Designing a nanobody against a DUF4398 domain-containing protein

The site on this DUF4398 domain-containing protein posed a problem of mixed chemistry. Its helices and loops placed glutamates, arginines and histidines among alanines, leucines and valines. A binder had to cover nonpolar surface while compensating nearby polar groups for the water it displaced.

Target sequence: MKTYLTAAMALAVLVTPTLASAQEPRTVTSAEKQRLIAEAQEHNRALAEREKTFYASQQRLQQQLKEARASGDNTRYAELQKQAQENDQQRERQRAANAEYQQHIKNVYALKTKD

Starting nanobody: QVQLQESGGGLVQAGGSLRLSCAASERVFFTFSAGWFRQGPGKEREFAAAIAGSGRRKYYADSVKGRFTISRDNDKNTVYLQMNSLKPDDTAVYYCAAHRFPLPNLVRRSDSFDYWGQGTQVTVSS

In silico complex, binder last:
């Protein structure tokens, strides 16, 4: 079954200090840092590829909108406009994710290592 | 494997305030985005708030905007939900959730989050 259903027992929450132990959040091993760097580099490659895909898809959509308008197919035009709006929303989300990932990369490179 | 532990739930009168905490067992929790979801009696679980790894980007459900504030303390690996002007409709089990990366694509969806706490009950009486 779903884990949140089993976690609804709401037991004695006053035991939280053991779970909130003071760790130094910016210190890792060299191996951990290298893994985080590799992860970030792969994310950047995937993002660049997704941007190319978005650009190509947007070009096709604009051509289809022109064709639907020229043919007077109002139903198809409305469907394509809705798709264009959804594509714009997805692009805005990708820009936000990229900005957060660029800050994340800076933070990863700043990590101190304990070796 | 990240373990999440919520605290700060309880019974409060309408108009009151509560602060929920979510402590993570992760040394570098800034690499994770986090969120709060809630499930009221007889209702589906719904998005309440989310925060990016940096703490700069914050997202709220319309039903809680202006009343709830999400924040994080990366030195303590803890995410908070300050809940003000509470209403009976805010009665729910509140779940902390986390996603391995600093911001998921669809931050308001529960299936964007991979790690979940056990939940803490918030009850708002009128």
């Amino acid at each position: 079954m779903k884990t949140y259903l089993t976690a609804a027992m709401a037991l004695a929450v006053l035991v939280t200090p053991t779970l909130a132990s003071a760790q130094e959040p910016r210190t890792v091993t060299s191996a951990e840092k290298q893994r985080l760097i590799a992860e970030a580099q792969e994310h950047n490659r995937a993002l660049a590829e997704r941007e190319k895909t978005f650009y190509a898809s947007q070009q096709r959509l604009q051509q289809q909108l022109k064709e639907a308008r020229a043919s007077g197919d109002n139903t198809r035009y409305a469907e394509l406009q809705k798709q264009a709006q959804e594509n714009d929303q997805q692009r805005e989300r990708q820009r936000a994710a990229n900005a957060e990932y660029q800050q994340h990369i800076k933070n990863v490179y700043a990590l101190k290592t304990k070796d | 494997q990240v373990q999440l532990q919520e605290s700060g739930g309880g019974l409060v009168q309408a108009g009151g305030s509560l602060r929920l905490s979510c402590a993570a067992s992760e040394r570098v929790f800034f690499t994770f985005s986090a969120g709060w979801f809630r499930q009221g009696p007889g209702k589906e679980r719904e998005f309440a708030a989310a925060i990016a790894g940096s703490g700069r980007r914050k997202y709220y459900a319309d039903s809680v905007k202006g009343r709830f504030t999400i924040s994080r303390d990366n030195d303590k690996n803890t995410v908070y939900l300050q809940m003000n002007s509470l209403k009976p409709d805010d009665t729910a089990v509140y779940y902390c959730a986390a996603h391995r990366f600093p911001l998921p694509n669809l931050v308001r969806r529960s299936d964007s989050f991979d790690y979940w706490g056990q939940g803490t009950q918030v009850t708002v009486s009128s």

All structures and effects on binding were a prediction model's estimates, and none was measured. Residues were numbered sequentially along each chain, not by an antibody convention. Each candidate carried one mutation in a binding loop (CDR) of the template, the best binder up to that point.

1. Given p.Leu103Gly, the binder was predicted to bind far worse. In CDR3, Leu103 had rested against target Ala96, Ala97 and Glu100, and with glycine the binder could not be placed reliably. Removing the side chain probably uncovered this patch and loosened the loop.

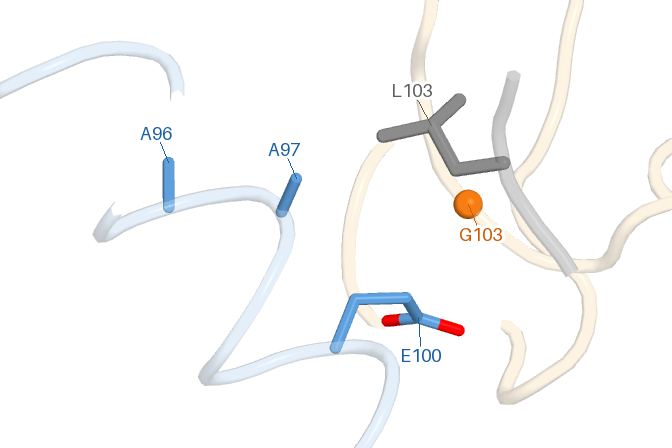
Binder mutation p.Leu103Gly with target Ala96, Ala97 and Glu100, the old side chain in gray, the new in orange and the target's residues in blue. Only one of the repeated predictions is pictured each time, with dashes for its possible hydrogen bonds; some don't hold up in repeat predictions, and the text doesn't count them.

2. Applied to the template, p.Leu106Ala strongly disfavored modelled binding. Leu106 in CDR3 had leaned on target Arg93, whereas alanine made no lasting contact. Binder Arg57 also lost its packing and salt bridge with target Glu100, and binder Leu103 left target Ala96, suggesting that Leu106 had braced other contacts.

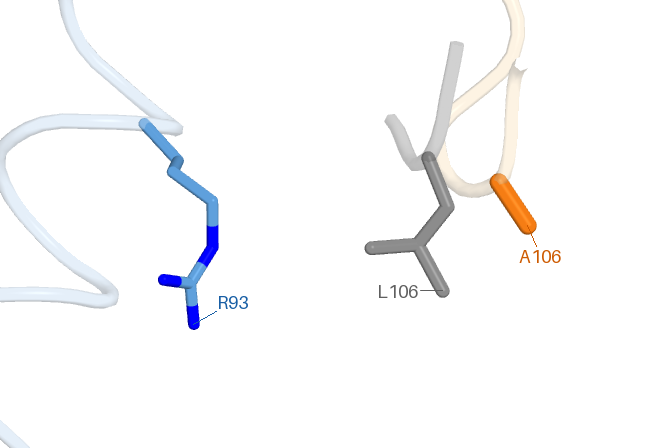
The p.Leu106Ala site beside target Arg93.

3. The p.Arg27His candidate's affinity was estimated to be close to the template's. Arg27 in CDR1 had formed a salt bridge with target Glu32, while histidine only grazed target Arg26, Thr27, Val28 and Glu32. That bridge therefore seemed dispensable, but the template kept arginine.

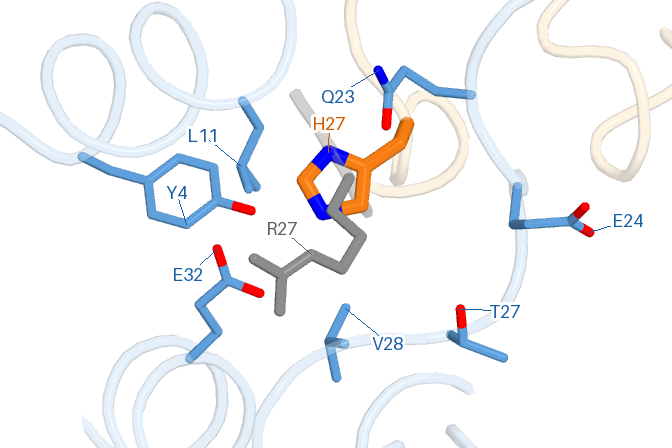
The p.Arg27His site with target residues including Thr27, Val28 and Glu32.

4. The mutation p.Ser54Arg was expected to hinder complex formation severely. Ser54 in CDR2 had hydrogen-bonded to target Glu100, and no dependable binding mode emerged with arginine. Although its charge complemented glutamate, arginine was probably too bulky to replace a small hydroxyl group.

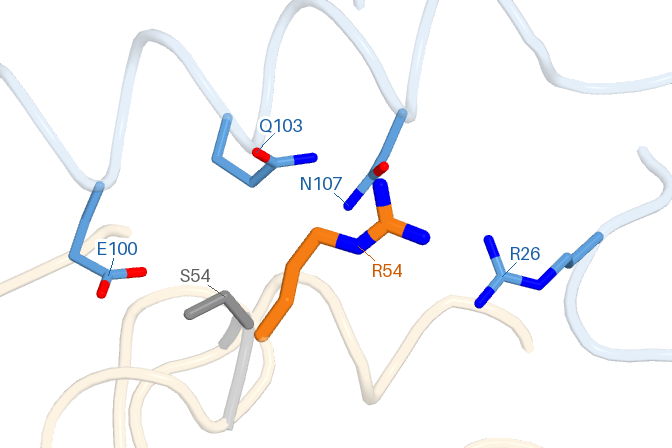
The p.Ser54Arg candidate overlaid on the template's pose, near target Glu100, Gln103 and Asn107.

5. For p.Leu106Gly, the computed verdict was a large loss. Glycine removed the side chain that had met target Arg93, and the binder's placement became uncertain. Together with the alanine result, this suggested that the template needed nonpolar bulk here.

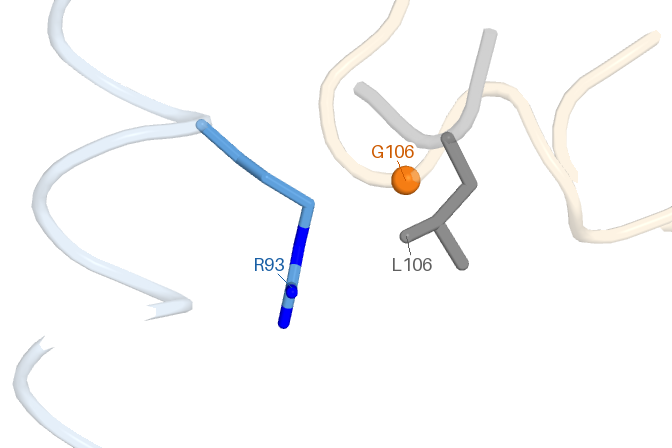
The p.Leu106Gly site beside target Arg93.

6. With p.Phe101Asp, the binder was predicted to bind better, and this candidate became the template. Phe101 in CDR3 had lain against target Glu39 and Tyr101. Aspartate instead met target His43 and Tyr101 and hydrogen-bonded to the tyrosine, so a short acceptor apparently suited this polar spot. Elsewhere, binder Phe30 reached target His104, binder Arg56 reached target Gln103, and the backbone of binder Gly53 hydrogen-bonded to target Glu100. Binder Arg57 gave up its packing and salt bridge with that glutamate.

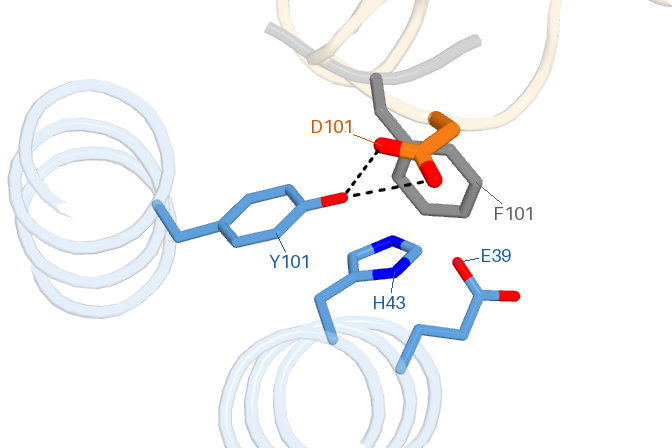
The p.Phe101Asp site among target Glu39, His43 and Tyr101.

7. In the new template, p.Arg27Asn strongly disfavored predicted binding. Arg27 had only brushed target Arg26 and Thr27, yet asparagine left no trustworthy model of the complex. Such faint contacts did not explain the loss, especially as the earlier template had tolerated histidine.

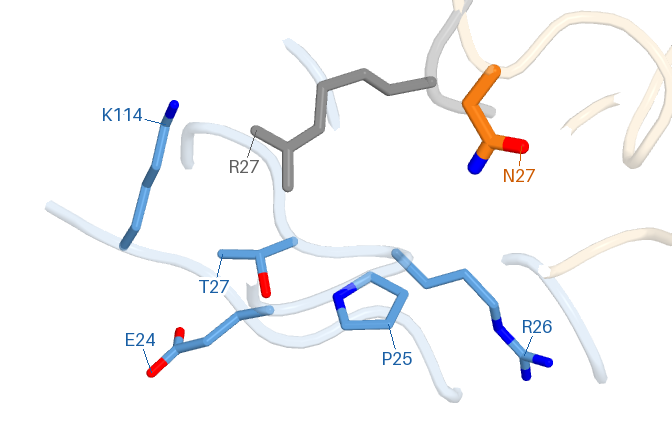
The p.Arg27Asn candidate overlaid on the template's pose, near target Arg26 and Thr27.

8. The p.Arg57Phe candidate's estimated affinity roughly matched the template's. Arg57 in CDR2 had touched target Ala96, and the ring extended this contact to Ala99 and Glu100. However, binder Arg56 lost its hydrogen bond and packing with target Gln103. The changes may have cancelled, and arginine stayed.

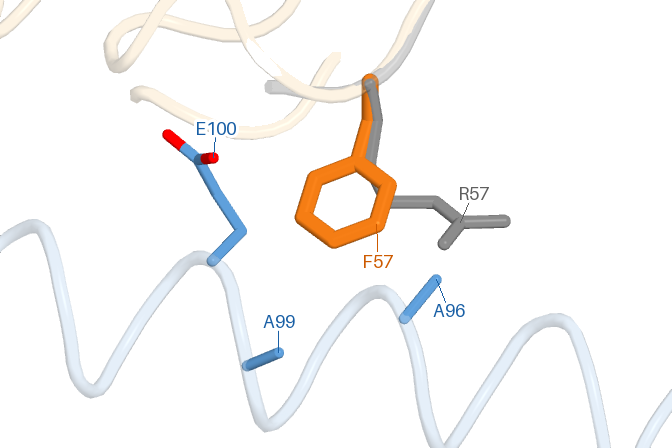
The p.Arg57Phe site with target Ala96, Ala99 and Glu100, the template overlaid on the candidate's pose.

9. The mutation p.Val28Pro was expected to impair complex formation greatly. Binder Val28 in CDR1 had sat against target Leu111, and with proline no convincing arrangement was found. Proline is also nonpolar, but it restricts the backbone and lacks an amide hydrogen, so it may have distorted the loop.

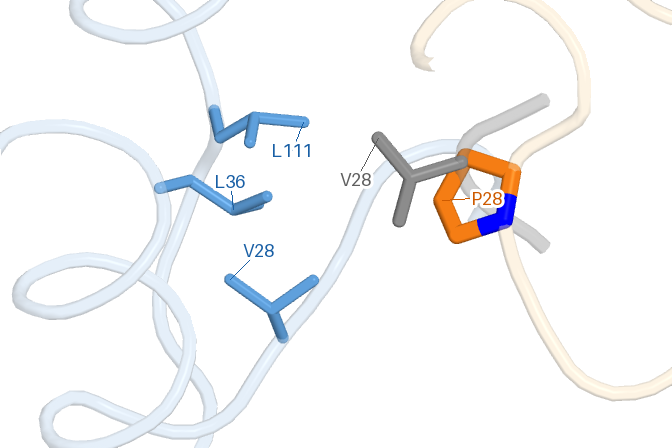
The p.Val28Pro candidate overlaid on the template's pose, near target Val28, Leu36 and Leu111.

10. For p.Ser54Asn, the predicted verdict was a heavy loss. Ser54 had bonded to target Glu100 through both backbone and side chain while touching target Gln103. Asparagine left the docking unresolved. As with arginine, a larger hydrogen-bond donor apparently could not reproduce serine's fit.

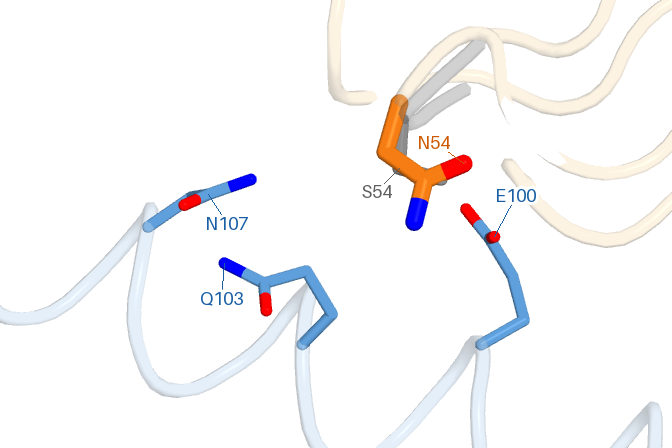
The p.Ser54Asn candidate overlaid on the template's pose, near target Glu100, Gln103 and Asn107.

11. Given p.Arg100Ser, the binder was expected to bind much more weakly. Arg100 in CDR3 had formed a salt bridge with target Glu39, and the candidate had no reliable bound position. Short and uncharged, serine presumably could not replace that pairing.

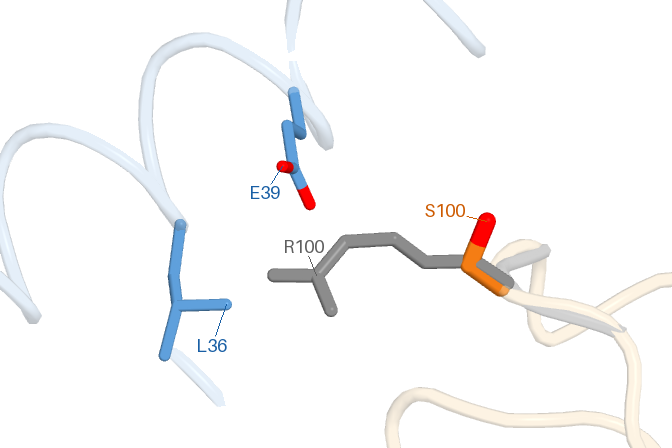
The p.Arg100Ser candidate overlaid on the template's pose, near target Leu36 and Glu39.

12. Applied to the template, p.Leu103Phe favored modelled binding and was carried forward alongside Asp101. Leucine had covered target Ala97, Glu100 and Tyr101, and phenylalanine kept these while adding Ala96. The small alanine side chains probably left a shallow surface that a broad ring covered more fully.

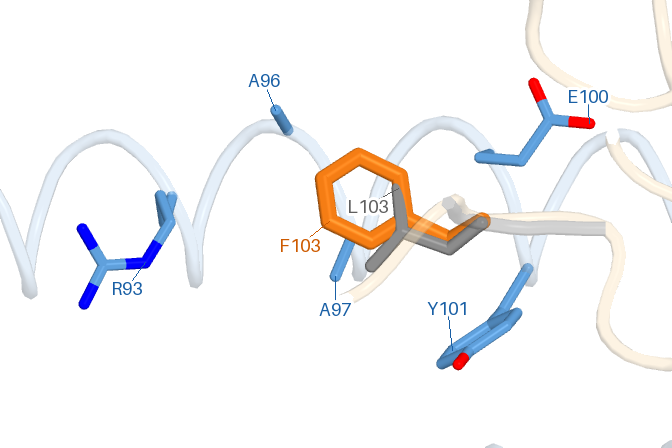
The p.Leu103Phe site with target Ala96, Ala97, Glu100 and Tyr101, the template overlaid on the candidate's pose.

13. Retested in this template, p.Ser54Arg gave a far lower estimated affinity. Serine had still held target Glu100 through backbone and hydroxyl, and arginine again left the complex ill-defined. The changes in CDR3 had apparently made no extra room here.

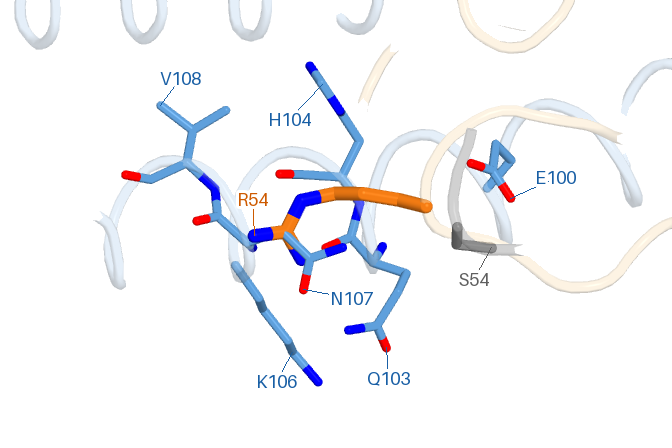
The p.Ser54Arg candidate overlaid on the template's pose, near target Glu100, Gln103, His104 and Asn107.

14. The mutation p.Phe103Val was predicted to disfavor complex formation sharply. Valine retained target Ala97, Glu100 and Tyr101 but lost Ala96. Binder Arg57 moved from target Ala96 to Glu100, while binder Gly53 lost its hydrogen bond and binder Arg100 its salt bridge. The smaller side chain probably seated the whole interface less well.

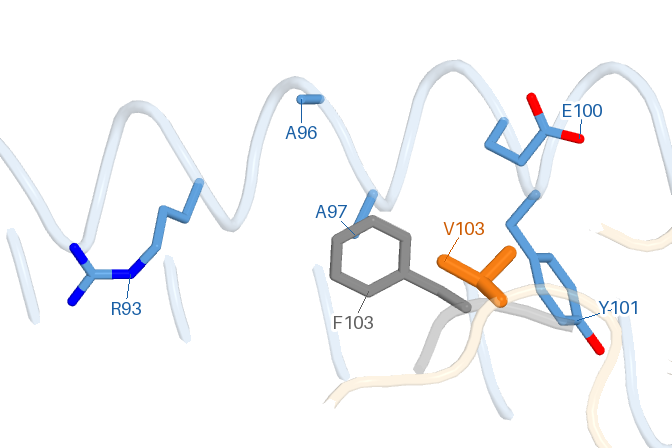
The p.Phe103Val site among target Ala96, Ala97, Glu100 and Tyr101.

15. For p.Pro102Arg, the computed verdict was a large loss. Pro102 in CDR3 had nestled among target His43, Glu100, Tyr101 and His104, whereas arginine yielded no credible placement. A long, flexible side chain likely crowded this recess and sacrificed proline's shaping of the loop.

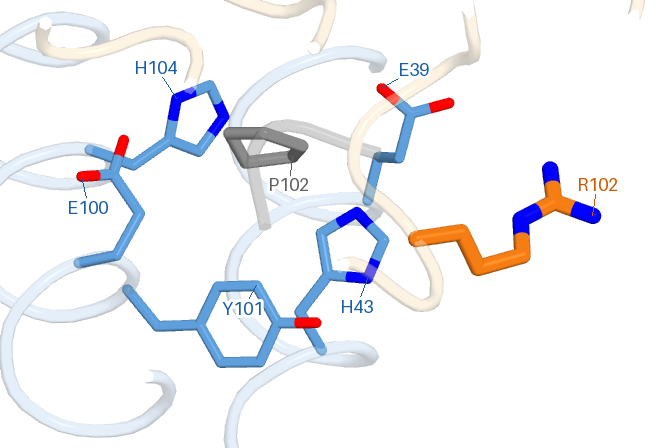
The p.Pro102Arg candidate overlaid on the template's pose, near target His43, Glu100, Tyr101 and His104.

16. With p.Val28Lys, the binder was predicted to bind far worse. Binder Val28 had by then contacted both target Leu36 and Leu111, and lysine left the binding mode uncertain. Pressing a charge against these leucines would probably have stripped away its water with little in return.

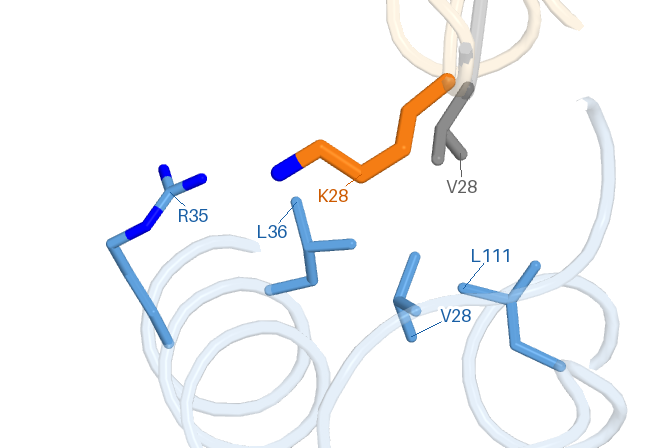
The p.Val28Lys candidate overlaid on the template's pose, near target Arg35, Leu36 and Leu111.

17. Introduced into the template, p.Asp101Arg strongly disfavored computed binding. Arginine touched and hydrogen-bonded to target His43 but lost aspartate's contacts with target Tyr101. The binder shifted, parting its Arg100 from target Glu39 and its Phe103 from target Tyr101. Greater length, reversed charge or both could have been responsible.

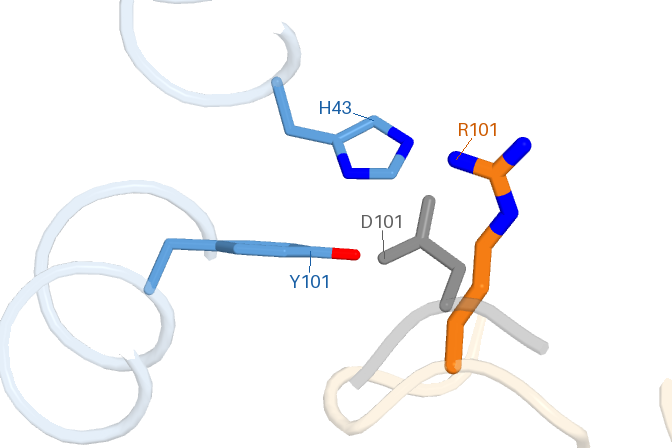
The p.Asp101Arg site beside target His43 and Tyr101.

18. The p.Gly53Asp candidate's affinity was estimated to be far below the template's. The backbone of Gly53 in CDR2 had hydrogen-bonded to target Glu100, and with aspartate the binder could not be positioned with confidence. The added carboxylate probably repelled that glutamate or crowded the loop.

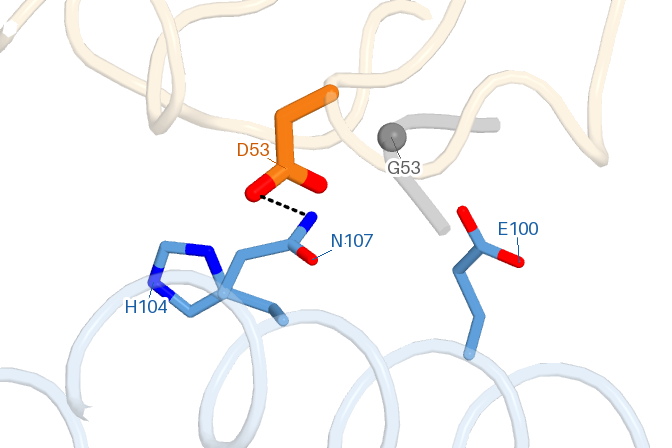
The p.Gly53Asp site near target Glu100, His104 and Asn107.

The best design overall was p.Phe101Asp + p.Leu103Phe. It was predicted to bind far better than the starting nanobody, and its interface was modelled with confidence.

Final sequence: QVQLQESGGGLVQAGGSLRLSCAASERVFFTFSAGWFRQGPGKEREFAAAIAGSGRRKYYADSVKGRFTISRDNDKNTVYLQMNSLKPDDTAVYYCAAHRDPFPNLVRRSDSFDYWGQGTQVTVSS

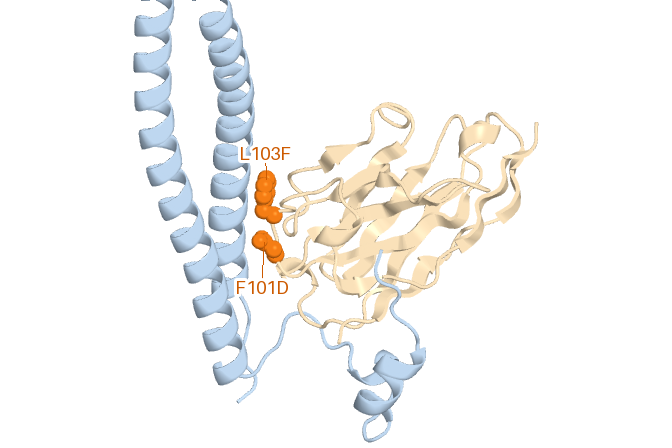
The whole final complex, with the target in pale blue, the binder in pale orange and the side chains of p.Phe101Asp + p.Leu103Phe as orange spheres.

The predictions favored a CDR3 fitted closely to the target's helices. Binder position 100 called for arginine to pair with target Glu39, and position 101 for a short hydrogen-bond acceptor beside target His43 and Tyr101. Compact proline suited position 102, and a broad aromatic ring at 103 did best over target Ala96 and Ala97. In CDR2, the predictions favored small residues, Gly53 and Ser54, donating hydrogen bonds to target Glu100. In CDR1, they favored nonpolar Val28 against target Leu36 and Leu111. Binder Phe30 also made broad contact but was never varied.

The predictions argued against enlarging binder positions 53 or 54, shrinking 100 or 103, placing long cationic side chains at 28, 101 or 102, and putting proline at 28. Position 57 tolerated phenylalanine, and 27 tolerated histidine, though not asparagine in a later template. They also favored keeping binder Leu106: it made no steady target contact in the final model, but trimming it in the starting design had sharply weakened predicted binding.